Designing an antibody against a DUF5615 protein

How does an antibody grip a surface that mixes greasy side chains, acidic groups and exposed backbone? Burying the first is favorable, but polar groups that give up water need new partners. That is the problem posed by this DUF5615 domain-containing protein from Methanobrevibacter.

The target: MVVFNMEFICPVLGEGDERDFIAIGHAENFKIAVFTDLDMYHEGCKYLGVSGYEPIKVSDKLFKDLAKKDDEFTGIIVNIHNEKKIINKEELERL

The starting antibody Fv: VH: EVQLLESGGGVVQPGGSLRLSCAASGFTISDSSMNWVRQAPGRGLEWVSAISGSRGKTYYADSVKGRFTISRDNSKNTLYLQMNSLRAEDTAVYYCAKLPSVDDDNNILEYTDYWGQGTLVTVSS VL: DIVMTQSPLSLPVTPGEPASISCRSSQSLIGGYYFIDYDWYLQKPGQSPQLLIYLIANRYSGVPDRFSGSGSGTDFTLKISRVEAEDVGVYYCMQMVQYPFTFGQGTRLEIK

The predicted pose of the binder on its target:
Amino acid sequence: MVVFNMEFICPVLGEGDERDFIAIGHAENFKIAVFTDLDMYHEGCKYLGVSGYEPIKVSDKLFKDLAKKDDEFTGIIVNIHNEKKIINKEELERL
Amino acid sequence: EVQLLESGGGVVQPGGSLRLSCAASGFTISDSSMNWVRQAPGRGLEWVSAISGSRGKTYYADSVKGRFTISRDNSKNTLYLQMNSLRAEDTAVYYCAKLPSVDDDNNILEYTDYWGQGTLVTVSS
Amino acid sequence: DIVMTQSPLSLPVTPGEPASISCRSSQSLIGGYYFIDYDWYLQKPGQSPQLLIYLIANRYSGVPDRFSGSGSGTDFTLKISRVEAEDVGVYYCMQMVQYPFTFGQGTRLEIK
Repeated sequence: MVVFNMEFICPVLGEGDERDFIAIGHAENFKIAVFTDLDMYHEGCKYLGVSGYEPIKVSDKLFKDLAKKDDEFTGIIVNIHNEKKIINKEELERL
Repeated sequence: EVQLLESGGGVVQPGGSLRLSCAASGFTISDSSMNWVRQAPGRGLEWVSAISGSRGKTYYADSVKGRFTISRDNSKNTLYLQMNSLRAEDTAVYYCAKLPSVDDDNNILEYTDYWGQGTLVTVSS
Repeated sequence: DIVMTQSPLSLPVTPGEPASISCRSSQSLIGGYYFIDYDWYLQKPGQSPQLLIYLIANRYSGVPDRFSGSGSGTDFTLKISRVEAEDVGVYYCMQMVQYPFTFGQGTRLEIK
């Protein structure tokens, strides 16, 4: 088991504490789109056809906490435009 | 080669029942969310029902809720739609479809699109 | 229920000219998340629907590059850079964000 603090670049929209993530799926089963660096973020947003979002850096702790609280959240998708790495709920908890 | 093959359509009187089947080949339906979509003659598409791959949860459009039941038989790789208390407005071609969606069972992004040819249900006296 | 509203509903086009179809959803922010599961379908005369674009802007396998999708928030657009005779049919936008899933009313594209 590899244990380390990971940081991701996430597209968000909104201001201050009302910044909201991009979700993929539907309200009862969704994943959050994240990227490994700013270059991946820009390429990823172009791939998704979205604009007006702001990149923010978040740690894996946020997603670990969300996995414990929210049954409808089922993981993250890292670099959806190329790698498409899914880290599911169970895997997040083991990080 | 993926195929979806609907059957069980026909003519039925109002208040009657029909069971639609959709035999799948080329993929395993228990791993996928499966859907029924209908189209009344000369009208647009209407999503009717879905069954999720991982949890087996069922979902229905308000227009059919309480009258229609979606189910699947994984040993036969077949999706079903039991339609009860049929009304004239249920007259439509019914499509079985695998739509692009996140699939719980596999935690895999599946952006595949498979549709059957449809089966006609006519509800008339 | 999320309502999908298309415009125009009828779209006569001269071959070789561009076409644009708009779709608006009644909401895209749910539970504090912006969902992007919006698709475009084409139903050619006498055929089952076929996927053109998924996740706003991604062309499905085998779809010509003259088709493109874009959008953000609640406003989405399908563009055809040069309409060909084989593009005739009814175009639907669809949301797969919240059950019940819903389609737009359809846009009938015809060659004039």

Numbering is sequential along each chain. Antibody residues are marked heavy or light, and all others belong to the target. Every structure and binding effect here comes from modeling, and none has been tested experimentally.

At the outset, light CDR-L1 pairs with the target's backbone at Phe21 and Ala23, while heavy CDR-H3 reaches across to Ile77 and Ile80.

Variant 1. We change heavy Leu99 to Phe and light Tyr99 to Phe. The leucine has no steady target contact, and the tyrosine, in CDR-L3, rests against His26. What follows is a predicted enhancement of binding, so both mutations stay. Light Phe99 still meets His26, suggesting that this contact needs no hydroxyl. Heavy Phe99 finds no steady partner, but heavy Val102 gains a backbone hydrogen bond to Lys31. We cannot divide the credit.

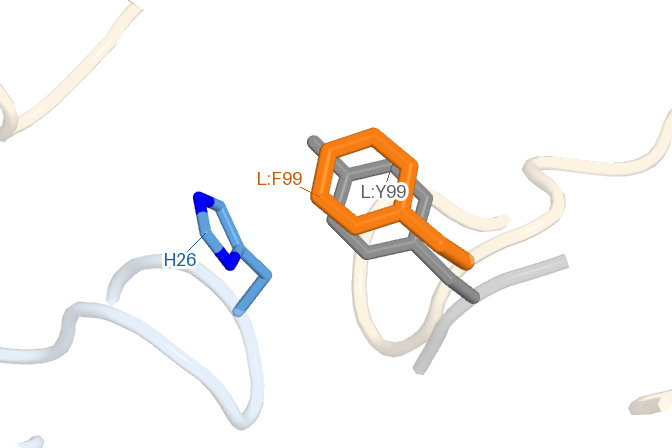
Light Tyr99 to Phe beside His26, with the old side chain gray, the new one orange and target residues blue. Here and below, any dashes link polar atoms that lie close in one sampled model; the text goes by what most predictions agree on, which may be fewer bonds.

Variant 2. In CDR-L1, we change light Leu29 to Met and light Phe35 to Pro. The leucine touches Asp20, while the phenylalanine covers Ala23, Gly25, His26, Ala27 and Phe30. The modeled complex is far less tight than with the best design so far. Methionine keeps the Asp20 contact, but proline only grazes Ala23. Losing the broad aromatic face is the likelier cause.

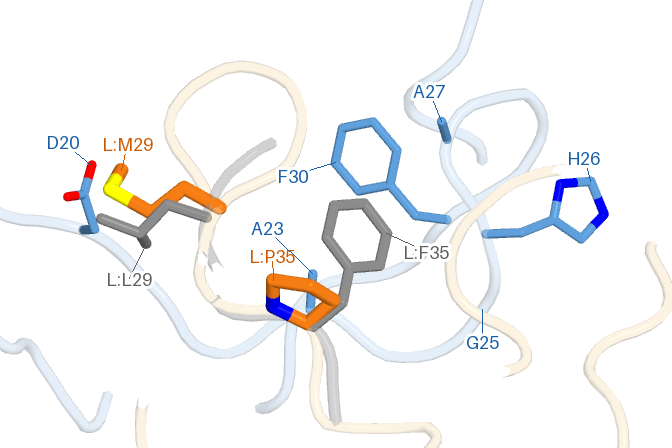
Light Phe35 to Pro and light Leu29 to Met, with Asp20, Ala23, Gly25, His26, Ala27 and Phe30.

Variant 3. Next come heavy Lys57 to Arg and heavy Tyr111 to Asn. The lysine, in CDR-H2, forms a salt bridge with Glu28, and the tyrosine brushes Ile24. The predicted verdict is reduced binding. Arginine hardly reaches Glu28, and asparagine has no steady contact. Keeping a positive charge does not guarantee a salt bridge, and its loss may explain the decline.

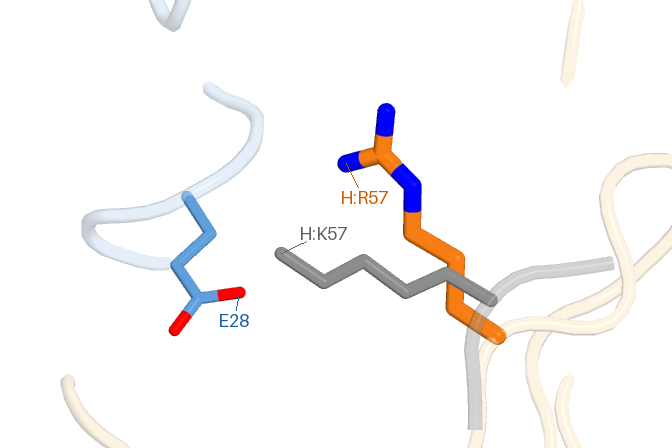
Heavy Lys57 to Arg, with Glu28.

Variant 4. We try light Phe35 to Thr and light Asn58 to Leu. The ring spans the patch from Ala23 to Phe30, and the asparagine, in CDR-L2, lies against Tyr47. With these mutations, the modeled interaction is severely undermined. Leucine still meets Tyr47, but threonine retains only Ala23. It is probably too small to replace the ring.

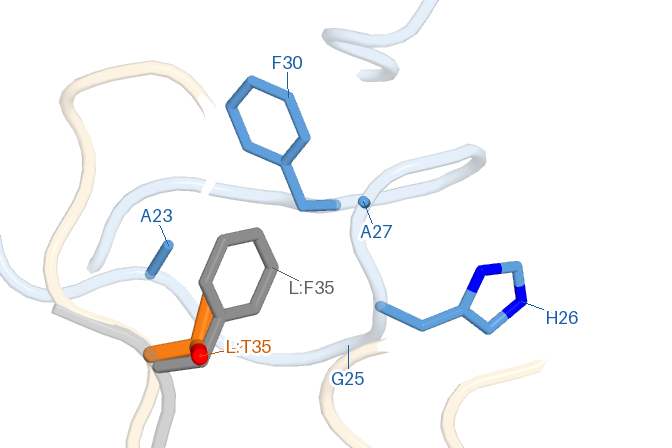
Light Phe35 to Thr, with Ala23, Gly25, His26, Ala27 and Phe30.

Variant 5. Now we pair light Phe35 to Thr with light Asp37 to Ala. Next to the ring's patch, the aspartate contacts Ile24 and Gly25 and hydrogen-bonds to the Gly25 backbone. A large impairment of binding is predicted. Both replacements make only glancing contact, and alanine cannot supply that hydrogen bond. New CDR-L2 contacts with Ile24 and Leu48 apparently fail to compensate.

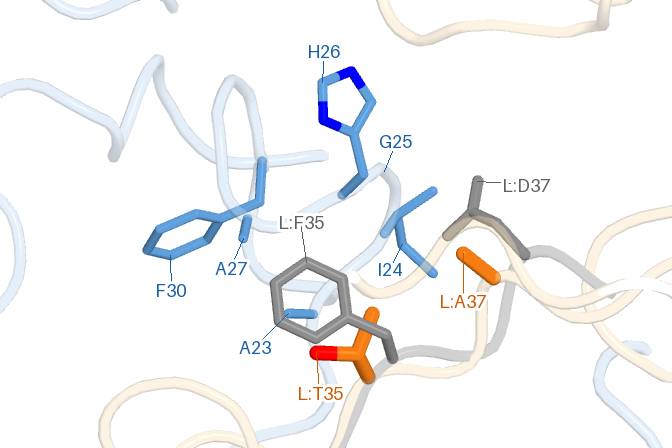
Light Phe35 to Thr and light Asp37 to Ala, with Ala23, Ile24, Gly25, His26, Ala27 and Phe30.

Variant 6. We change light Tyr33 to Val and light Asn58 to Tyr. Light Tyr33 nestles among Phe21, Ala23, Phe30 and Ile32, and the asparagine touches Tyr47. This variant is expected to bind far less tightly than the best design so far. No reliable bound arrangement emerges, so we cannot inspect new contacts. Valine may be too short for that hydrophobic cluster.

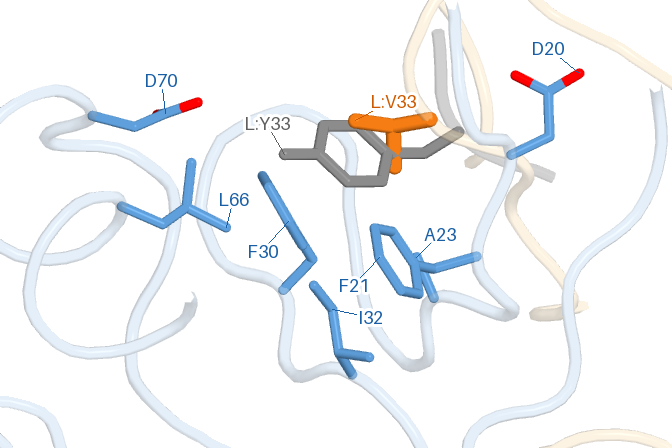
Light Tyr33 to Val, with Asp20, Phe21, Ala23, Phe30, Ile32, Leu66 and Asp70.

Variant 7. Here the mutations are light Tyr33 to Ala and light Phe35 to Gln, at two rings that both contact Ala23 and Phe30. The computed verdict is greatly reduced binding. Again the antibody's placement is uncertain. Removing both rings plausibly costs much of the buried nonpolar surface.

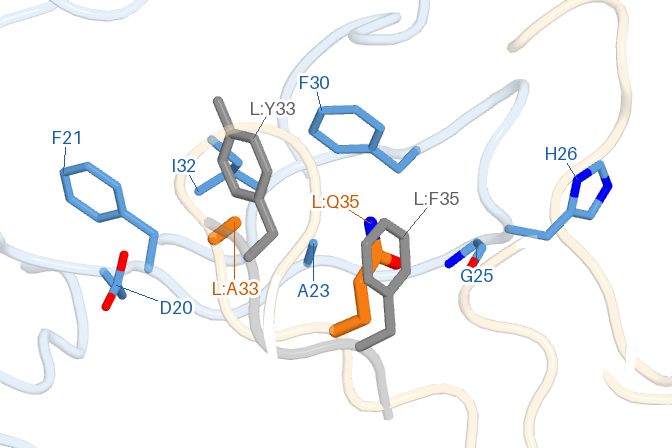
Light Phe35 to Gln and light Tyr33 to Ala, with Asp20, Phe21, Ala23, Gly25, His26, Phe30 and Ile32.

Variant 8. We combine heavy Ile108 to Val with light Tyr33 to Thr. The isoleucine skims Lys84 and Ile86, while the tyrosine occupies the hydrophobic cluster. The predicted interaction is badly undermined. Valine still skims Ile86, but threonine keeps only Ala23. The vacated contacts with Phe21, Phe30 and Ile32 probably matter most.

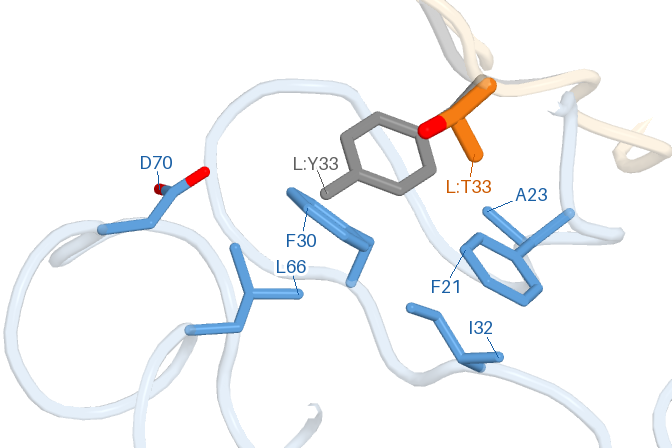
Light Tyr33 to Thr, with Phe21, Ala23, Phe30, Ile32, Leu66 and Asp70.

Variant 9. We change light Leu29 to His and light Met96 to Arg. The leucine leans on Asp20, and the methionine brushes Gly25 and His26. Enhanced binding is predicted, and both mutations carry forward. Histidine keeps the Asp20 contact and adds a hydrogen bond, while arginine remains marginal. Giving the carboxylate a polar partner is an appealing explanation, though arginine may contribute too.

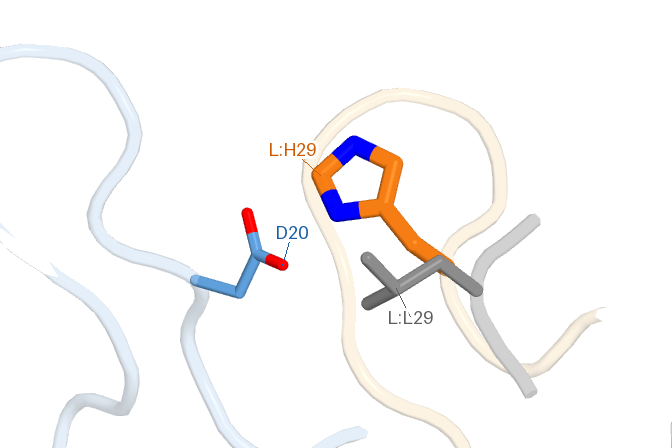
Light Leu29 to His, with Asp20.

Variant 10. Next are heavy Asp103 to Asn and light Tyr33 to Asn. The aspartate has no steady contact, whereas the tyrosine meets Phe21, Ala23, Phe30 and Ile32. The modeled complex is less tight than with the best design so far. Heavy Asn103 gains no steady partner, and light Asn33 holds only Ala23. A small amide seems ill suited to this cluster, although a new backbone hydrogen bond between light Gly32 and Phe21 may soften the loss.

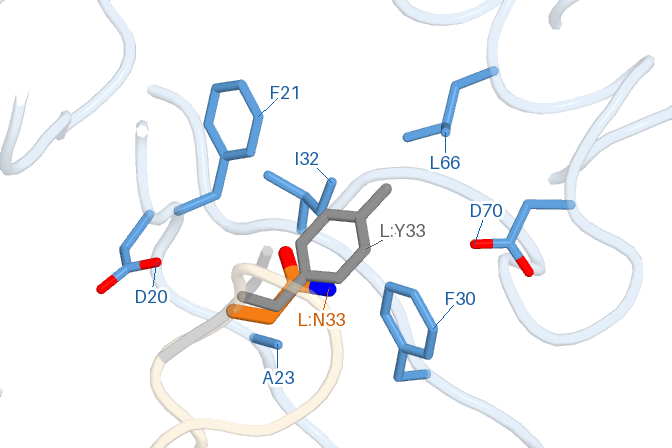
Light Tyr33 to Asn, with Asp20, Phe21, Ala23, Phe30, Ile32, Leu66 and Asp70.

Variant 11. We return light His29 to Leu and light Phe99 to Tyr. The histidine hydrogen-bonds to Asp20, and the phenylalanine rests on His26. The predicted verdict is reduced binding. Both replacements still touch those partners, but the hydrogen bond disappears. That supports a role for histidine without isolating it from the change at light position 99.

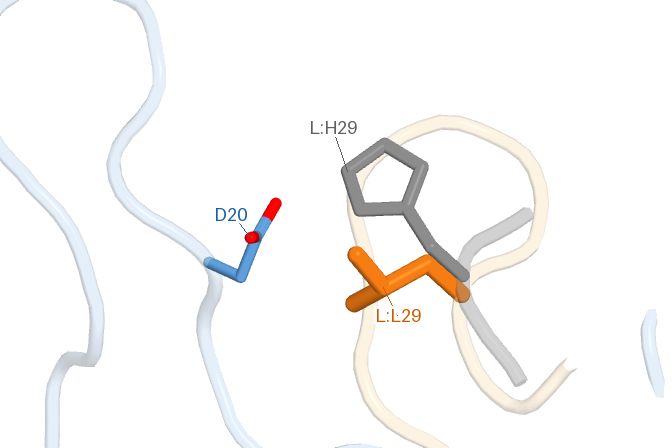
Light His29 to Leu, with Asp20.

Variant 12. We try light Tyr54 to Met and light Phe101 to Asn. The framework tyrosine grazes Tyr47, and the phenylalanine, in CDR-L3, lies against His26. The modeled interaction is undermined. Methionine has no steady contact, while asparagine hydrogen-bonds to His26. A new hydrogen bond, it seems, need not repay the loss of aromatic surface.

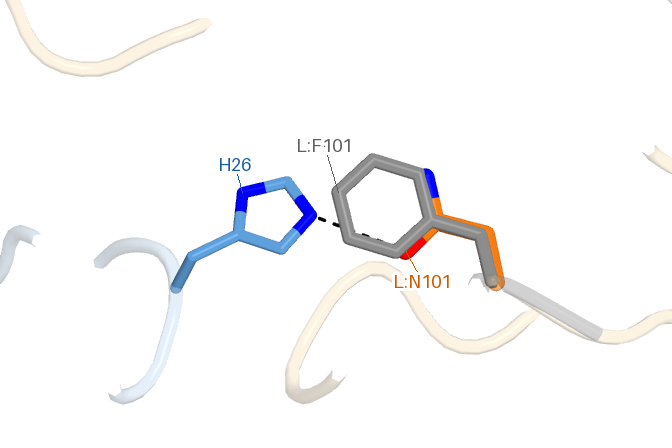
Light Phe101 to Asn, with His26.

Variant 13. We change heavy Asn107 to Glu and light Ile56 to Val. The asparagine brushes Ile86 and Asn88, and the isoleucine touches Val50. What follows is a predicted enhancement, and we keep both. Glutamate has no steady contact, and valine still meets Val50, so neither explains the gain directly. Elsewhere, light His29 reaches Glu18, and light Tyr34 touches Gly14 and hydrogen-bonds to the Glu18 backbone. Perhaps CDR-L1 settles more snugly.

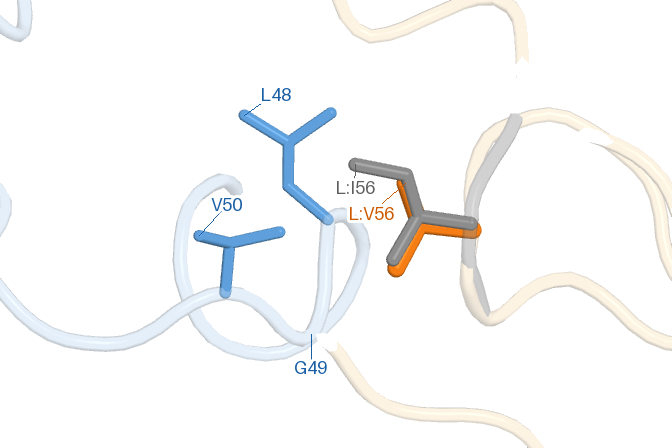
Light Ile56 to Val, with Leu48, Gly49 and Val50.

Variant 14. Now come light Tyr33 to Leu and light Leu55 to Ser. The tyrosine sits in its hydrophobic cluster, and the leucine skims Ile24, Leu48 and Ile80. Predicted binding is far weaker than for the best design so far. Light Leu33 keeps Ala23, Phe30 and Ile32 but misses Phe21, and serine only brushes Leu48. The recent Gly14 and Glu18 contacts vanish too. Hydrophobicity alone may not replace tyrosine's shape, though serine could share the blame.

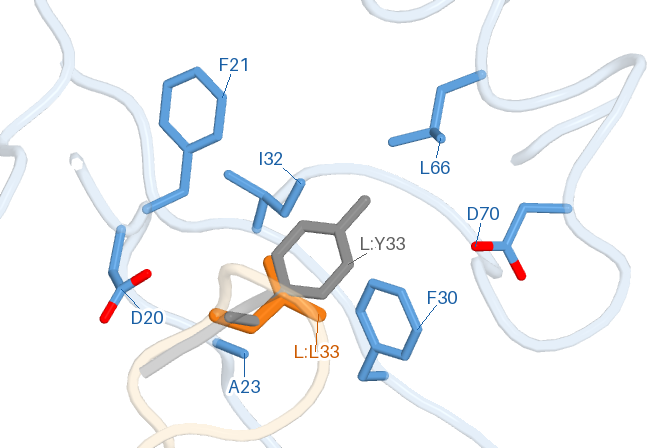
Light Tyr33 to Leu, with Asp20, Phe21, Ala23, Phe30, Ile32, Leu66 and Asp70.

Variant 15. We change light Asp37 to Glu and light Tyr54 to Gly. The aspartate touches Ile24 and bonds to the Gly25 backbone, while the tyrosine grazes Tyr47. The computed verdict is sharply reduced binding. Glutamate preserves the hydrogen bond but loses Ile24, and glycine has no steady contact. Heavy Lys57 and heavy Tyr59 also lose their bonds to Glu28. The longer acid or the missing framework ring may shift the whole fit.

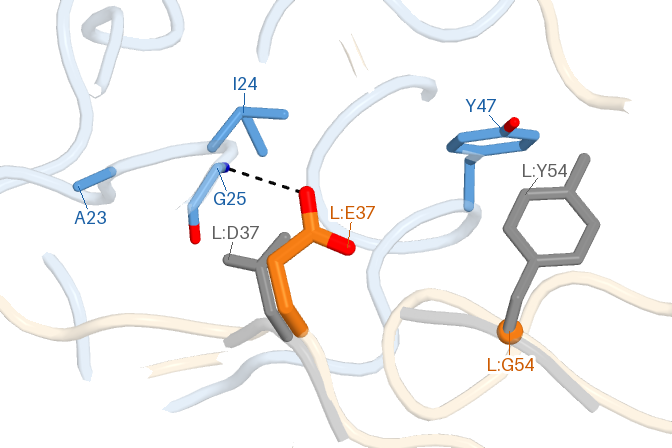
Light Asp37 to Glu and light Tyr54 to Gly, with Ala23, Ile24, Gly25 and Tyr47.

The best design overall is variant 13, which has a confidently modeled interface and is predicted to bind far better than the start. It carries heavy Phe99 and Glu107, with light His29, Val56, Arg96 and Phe99.

Its sequence: VH: EVQLLESGGGVVQPGGSLRLSCAASGFTISDSSMNWVRQAPGRGLEWVSAISGSRGKTYYADSVKGRFTISRDNSKNTLYLQMNSLRAEDTAVYYCAKFPSVDDDNEILEYTDYWGQGTLVTVSS VL: DIVMTQSPLSLPVTPGEPASISCRSSQSHIGGYYFIDYDWYLQKPGQSPQLLIYLVANRYSGVPDRFSGSGSGTDFTLKISRVEAEDVGVYYCMQRVQFPFTFGQGTRLEIK

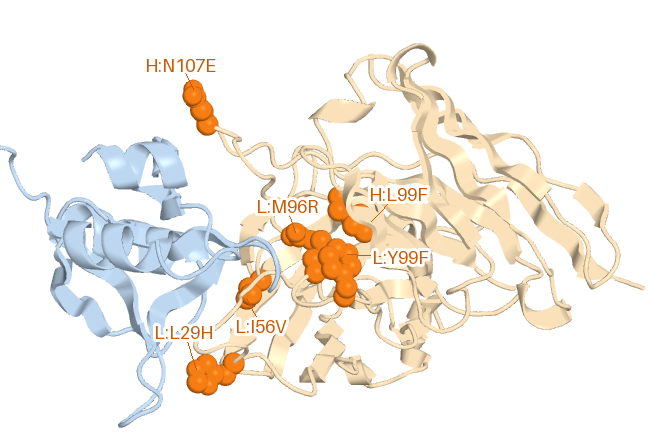
The final complex, with the target pale blue, the antibody pale orange and the changed side chains as orange spheres.

So what does this target want? The predictions favor a CDR-L1 that pairs with the backbone at Phe21 and Ala23, through light Tyr34 and light Ile36, and presents large aromatic side chains. Light Tyr33 fits among Phe21, Phe30 and Ile32, and light Phe35 covers the turn around His26, which light Phe99 and light Phe101 also contact.

Around that core, they favor well-placed polar partners: light His29 for Asp20, the short light Asp37 for the Gly25 backbone, and heavy Lys57 and Tyr59 for Glu28. They argue against giving up the rings at light positions 33, 35 and 101, and against assuming that a longer side chain of the same charge will serve. Because every mutation came with a partner, these preferences remain inferences.